Target, a sensory transduction regulator from Aurantimonadaceae: MRFVLLLMALAAWGSPARAEELVKASDMETIAALARGFGSATIEKGDTTYVKGRIDGTLYAIFFYDCDAEGADCKSIQFYASWDDAVVKPDAIGAWNREKRFAKAYMDSEDDPVLELDVNLRHGVARANLEDTMDWWRISLEKFKSDVLEL

Starting minibinder, 92 residues: NDDDDSAEKREERKRIAAFHMLPPKLQKAFIEVAERNKGSGTSKEEIREQIRAALRRVREESDGDDEDDEEDDKQIMVGGAALGFLDLYLLQ

The two are predicted to dock like this:
């Protein structure tokens, strides 16, 4: 029957019946909700807007970047953690950056260690993609604490 | 693009967020030292050292008082970045 062939052709036309929801950087409530899958996470508003998060007892922030003048239509985010009173062996940061993927580390201008992960969300990513990125952040925090900070 | 996301603005946001993520007792100790030294001619480096010592003292006094406070003190992710807030505070 030509109708059956037309239906099969429409199905083969590849209508994206299962298109994933895209998460953009300006979807702050969605990003905070995804972060809550890994620990507490709240949107903090004040002089700047960010997510205050906690994973396995470790505080971190998510900053929103490349926004328009109204603070909307943001294009990227950054996971950020830093520690004070840490003892960091010579070259531990260099070794981290040579050996680990994803999150970068540095000593800031106050001589405290920092761990960051920047994520491009221009045009959005699938929710599962961002959840997986957050799991890499969790792993990076865990490994940085044990390997660099010896906590 | 030269907008709100310049390196200077990103650093400013981190310092502000870092300060406000400190437990209230630590925020209070920070401000008390900064105010005591405002206009005194004391160098910023010396003021930072006084703040660092005050925050350490408050953490040690709180140790074991409250599980929430102790955990926050041990895992304060924002200590060095919070000290950088001093520069912003003194410019006011």
């Amino acid at each position: 029957m030509r109708f059956v062939l037309l239906l099969m052709a429409l199905a083969a036309w590849g209508s994206p019946a299962r298109a994933e929801e895209l998460v953009k950087a300006s979807d702050m409530e969605t990003i905070a909700a995804l972060a809550r899958g890994f620990g507490s996470a709240t949107i903090e508003k004040g002089d700047t807007t960010y997510v205050k998060g906690r994973i396995d007892g470790t505080l971190y922030a998510i900053f929103f970047y490349d926004c328009d003048a109204e603070g909307a239509d943001c294009k990227s985010i950054q996971f950020y953690a830093s520690w004070d009173d840490a003892v960091v062996k010579p070259d531990a940061i260099g070794a981290w950056n040579r050996e680990k993927r994803f999150a970068k580390a540095y000593m800031d201008s106050e001589d405290d260690p920092v761990l960051e992960l920047d994520v491009n969300l221009r045009h959005g990513v699938a929710r599962a993609n961002l959840e997986d990125t957050m799991d890499w952040w969790r792993i990076s925090l865990e490994k940085f604490k044990s390997d660099v900070l010896e906590l | 693009n030269d907008d709100d996301d310049s390196a200077e603005k990103r650093e400013e946001r981190k310092r502000i967020a870092a300060f406000h993520m400190l437990p209230p007792k630590l925020q209070k100790a920070f401000i008390e030292v900064a105010e005591r030294n405002k206009g005194s001619g004391t160098s910023k480096e010396e003021i930072r050292e006084q703040i660092r010592a005050a925050l350490r003292r408050v953490r040690e006094e709180s140790d074991g008082d409250d599980e929430d406070d102790e955990e926050d003190d041990k895992q304060i992710m924002v200590g060095g970045a919070a000290l950088g807030f001093l520069d912003l505070y003194l410019l006011q």

The site is a set of target strands exposing the aromatics Y50, F63, Y65 and Y80, bordered by acidic loops carrying D47, D84, D85 and E110. Binder helix 1 lies across the aromatics, helix 3 offers arginines to the acids, and a binder loop pairs with the backbone of target S82 and W83. All structures and binding outcomes here are computed, not measured. Each mutant is compared with the parent sequence, the best design so far.

## Mutant 1: K14->H/R15->Q

In helix 1, K14 rests on target F63 and Y80 and forms a salt bridge with E116, while binder R15 hydrogen-bonds to target S109. In silico, this mutant's affinity is on par with the parent sequence, which stays.

H14 keeps both aromatic contacts and trades the salt bridge for a hydrogen bond to target Q78, possibly an even exchange. Binder Q15 only grazes target S109 and E110.

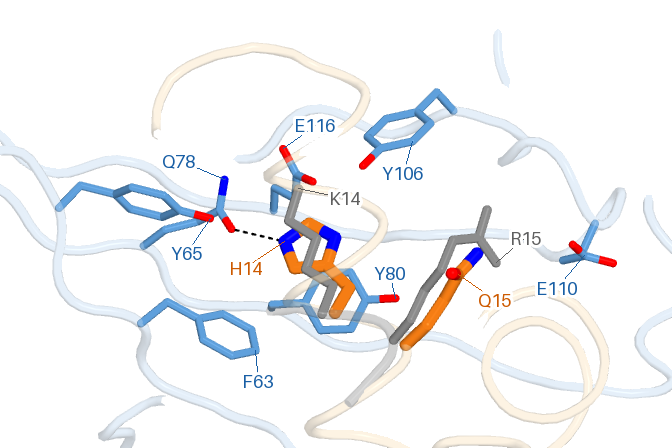
K14->H/R15->Q near target F63, Q78, Y80 and E116, with old side chains gray, new ones orange and target residues blue. The close-ups each come from a single predicted structure, whose polar contacts are dashed; the text goes by what most predictions agree on, which may be fewer bonds.

## Mutant 2: A17->M/G84->Y

A17 in helix 1 sits against target Y50 and F63, and G84 in helix 4 brushes target E110. The pair is predicted to compromise affinity severely and is dropped.

M17 additionally reaches target T48, and Y84 finds no stable partner. Binder R13 loses its bond to the target F64 backbone. Methionine may crowd the helix, though the tyrosine could share the blame.

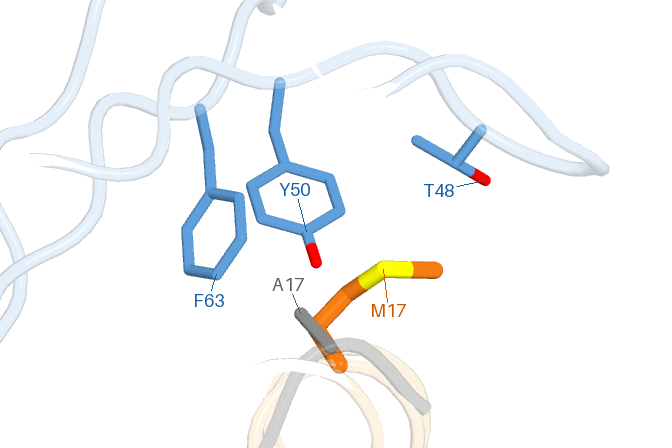
A17->M beside target T48, Y50 and F63.

## Mutant 3: H20->E/I76->M

H20 in helix 1 scarcely reaches target Y50, and binder loop residue I76 skims target S82, W83 and D84. Checked in silico, the pair looks like an upgrade and joins the parent sequence.

E20 lies against target G46 and hydrogen-bonds to Y50 and the D47 backbone, while binder M76 stays marginal. A carboxylate readily accepts bonds from a hydroxyl and a backbone amide, so glutamate plausibly helps, but neither substitution is tested alone.

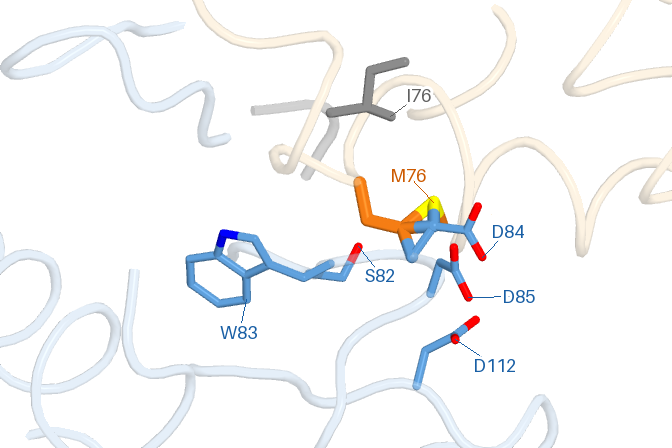
I76->M beside target S82, W83 and D84.

## Mutant 4: R10->W/E11->Y

In helix 1, R10 leans on target Y65, and its neighbor E11 hydrogen-bonds to target S109 near the like-charged D108. Applied to this binder, the pair is predicted to be highly detrimental to binding and is discarded.

The binder shifts, placing W10 among target L59 to A61 and Y80 to S82, and Y11 on target T48 and F63. The new rings may favor hydrophobic patches at the expense of the original alignment.

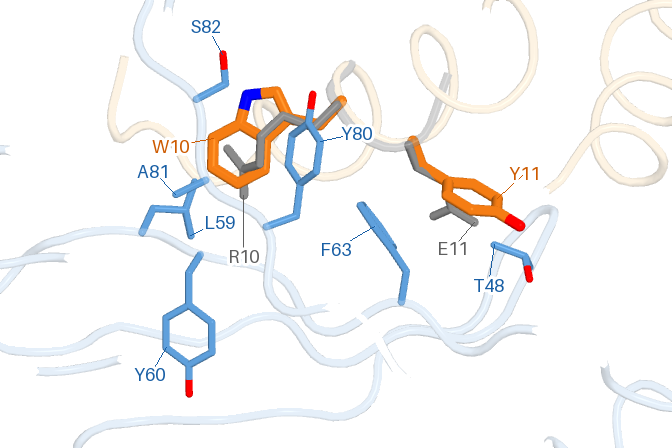
R10->W/E11->Y near target T48, L59, F63 and Y80, with the old binder laid onto the new pose.

## Mutant 5: E11->F/E67->Q

Binder E11 bonds to target S109, whereas E67, in a binder loop, has no lasting contact. In silico, affinity falls far below that of the parent sequence, which is retained.

The binder docks differently, with F11 amid target Y50, L59, F63, Y80 and their neighbors. As with tyrosine, an aromatic here seems drawn from the polar loop toward the strands.

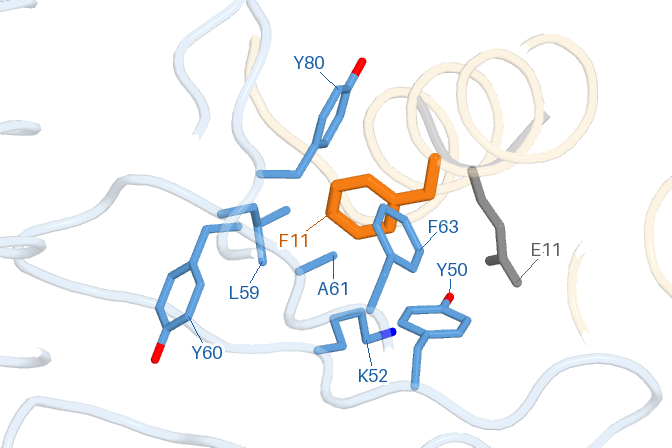
E11->F near target Y50, L59, F63 and Y80, with the old binder laid onto the new pose.

## Mutant 6: R10->K/A17->L

Binder R10 contacts target Y65, and binder A17 faces target Y50 and F63. These substitutions sharply compromise predicted affinity and are not kept.

No reliable bound arrangement emerges, so contacts cannot explain the loss. Crowding by leucine would agree with the methionine result, but the lysine may also matter.

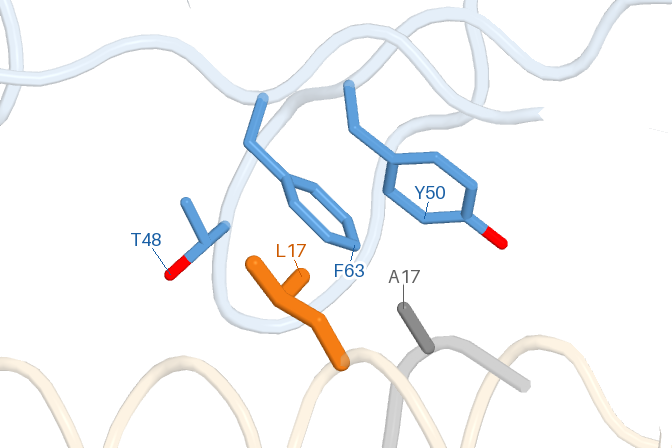
A17->L beside target T48, Y50 and F63.

## Mutant 7: A17->K/A81->L

Binder A17 nestles against target Y50 and F63, while the binder's loop residue A81 lightly meets target Y80 and S82. Checked in silico, this looks like a major downgrade, and the parent sequence stands.

The binder cannot be placed with confidence. Three larger residues at position 17 now accompany large losses, which suggests a tight space, although each comes with a second substitution.

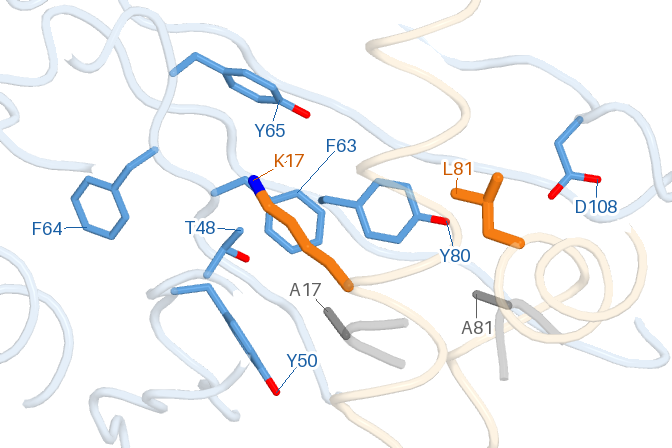
A17->K/A81->L with target Y50, F63 and Y80.

## Mutant 8: K14->H/Q75->N

Binder K14 now contacts target F63 and Y80, hydrogen-bonds to Y106 and pairs with E116. Binder loop residue Q75 grazes target T58. The pair is predicted to benefit binding and is carried forward.

H14 again keeps the aromatics and bonds to target Q78. N75 has no steady partner, but binder A81 gains a backbone bond to target S82 and contact with D112, and binder E11 settles against target S109. The contrast with mutant 1 might reflect keeping R15, a rearranged loop or the changed parent sequence, so histidine alone cannot take the credit.

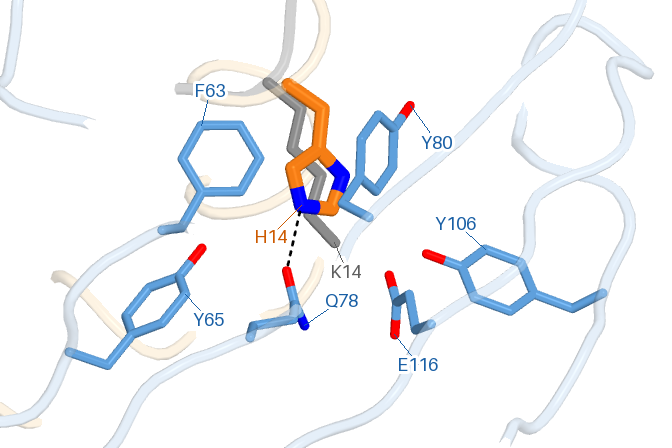
K14->H among target F63, Q78, Y80, Y106 and E116.

## Mutant 9: R48->K/E71->A

R48 in helix 3 forms a salt bridge with target E110, and binder loop residue E71 is by now unengaged. Computed affinity is about level, leaving the parent sequence unchanged.

K48 preserves the bridge, suggesting that either positive side chain serves here.

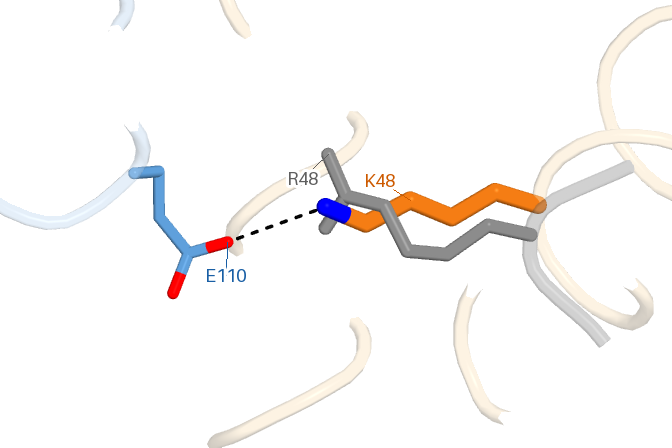
R48->K beside target E110.

## Mutant 10: R10->Y/A81->H

Binder R10 lies on target Y65. Binder A81 bonds through its backbone to target S82 and touches D84 and D112. The substitutions are predicted to compromise affinity and are set aside.

Y10 still meets target Y65, and H81 touches and bonds to target S82, but binder A82 and L83 lose their backbone bonds to target D84. Bulk at position 81 may disturb this stretch, which would also fit the leucine mutant, though Y10 may contribute.

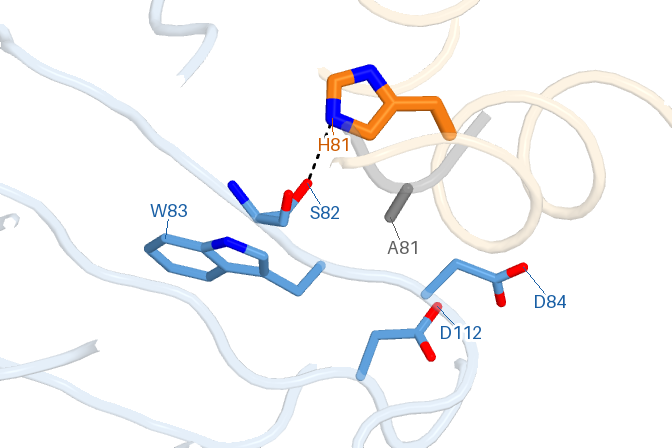
A81->H near target S82, D84 and D112.

## Mutant 11: R10->K/G84->A

Binder R10 rests against target Y65, and binder G84 just reaches target E110. Checked in silico, the pair looks like a downgrade and is dropped.

The pose moves, with K10 pairing with target E116 close to the like-charged K104. A84 makes no stable contact, and binder R52 loses its bridge to target D85. Every replacement of R10 accompanies a loss, so arginine may help position the helix, though it is never changed alone.

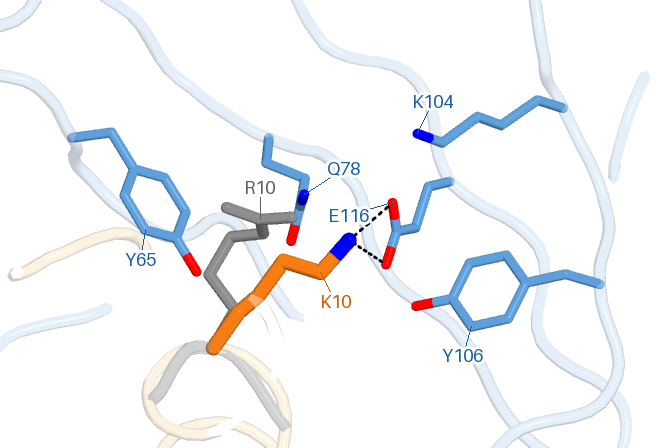
R10->K with target Y65, K104 and E116.

## Mutant 12: R13->V/M21->Y

In helix 1, R13 hydrogen-bonds to target T48 and the T49 and F64 backbones while lying over F63 and Y65. Binder M21 fits among target Y50, K52, L59 and A61. The pair is predicted to be very detrimental to binding and is not adopted.

There is no dependable pose to inspect. Valine cannot supply arginine's side-chain hydrogen bonds, and a rigid ring may fit less well than flexible methionine.

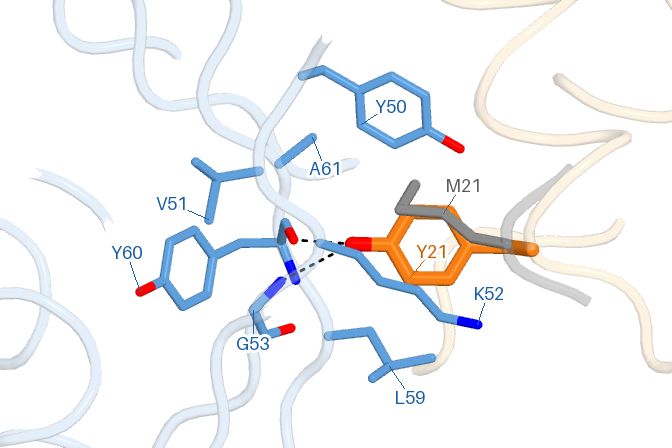
M21->Y among target Y50, K52, L59 and A61.

## Mutant 13: N75->D/D87->R

Binder N75 has no steady contact, and D87 in helix 4 sits near another acid, target E110. In silico, affinity declines relative to the parent sequence, which remains.

R87 bridges to target E110, and D75 skims target R54 and G57. However, binder A81 loses its hold on target S82 and D112, which may outweigh the improved charge pairing.

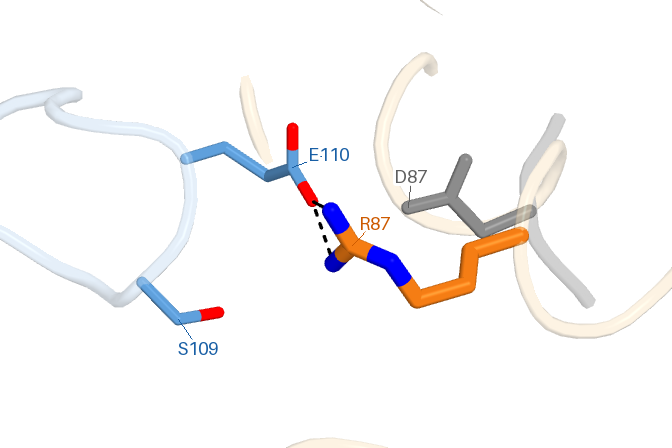
D87->R beside target S109 and E110.

## Mutant 14: M21->W/A82->Y

Binder M21 occupies the patch around target Y50 and L59, and A82 in helix 4 makes a backbone bond to target D84. The pair compromises modelled affinity and is discarded.

W21 covers the same patch, adding target Y60 and a hydrogen bond to Y50, and binder Y82 keeps the backbone bond. Binder R13 loses its bonds to target T48 and T49. A ring at position 21 may displace the helix, consistent with the tyrosine mutant.

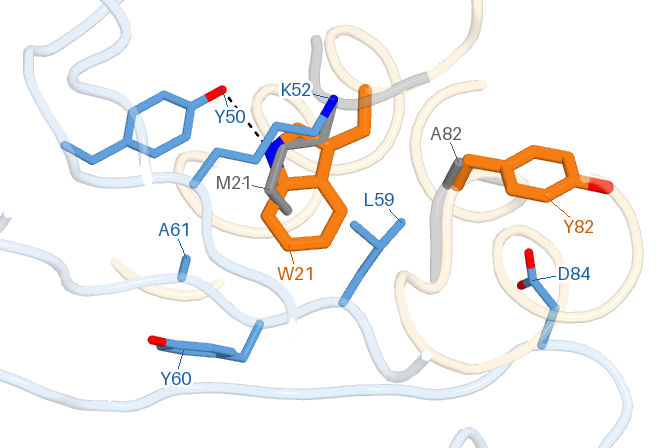
M21->W/A82->Y with target Y50, K52, L59 and D84.

## Mutant 15: E12->R/E20->S

In helix 1, E12 has no regular partner, while E20 bonds to target Y50 and the D47 backbone. Checked in silico, this looks like a step down from the parent sequence and is not kept.

R12 stays unengaged, S20 hardly reaches target Y50, and binder R13 loses its bonds to target T48 and T49. New salt bridges from binder R48 and R52 do not compensate. Serine, like the original histidine, apparently cannot reproduce glutamate's bonds.

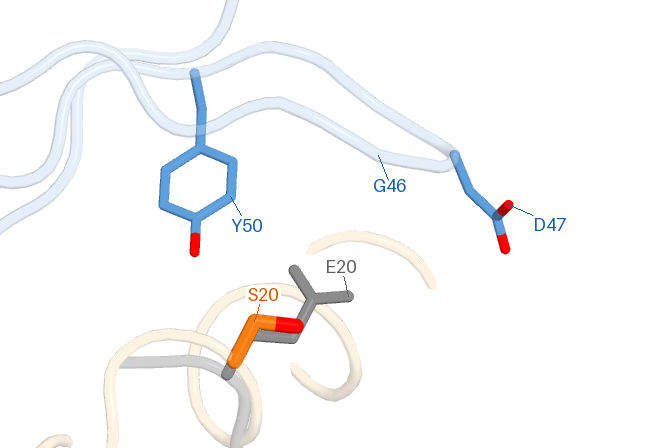
E20->S beside target G46, D47 and Y50.

## What the predictions favor

The best design carries K14->H/H20->E/Q75->N/I76->M: NDDDDSAEKREERHRIAAFEMLPPKLQKAFIEVAERNKGSGTSKEEIREQIRAALRRVREESDGDDEDDEEDDKNMMVGGAALGFLDLYLLQ

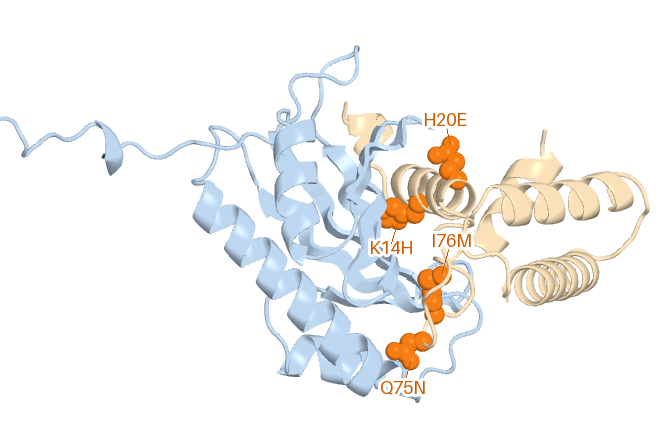
The final complex, with the target pale blue, the binder pale orange and side chains changed from the start as orange spheres.

The predictions favor an interface carried by binder helix 1, though paired substitutions make each preference an inference. They favor arginine at 10 against target Y65, arginine at 13 bonding to the target backbone, and a polar residue such as glutamate at 11 beside target S109. Binder position 14 accepts histidine or lysine over target F63 and Y80. Further along the helix, the preferences are small alanine at 17, glutamate at 20 to reach target D47 and Y50, and flexible methionine at 21.

Elsewhere on the binder, either arginine or lysine at 48 pairs with target E110, and alanine at 81 suits the backbone bonds from positions 81 to 83 to target S82 and D84. The predictions disfavor aromatics at binder positions 10, 11 and 21, bulk at 17 and 81, and salt bridges gained at the cost of existing hydrogen bonds.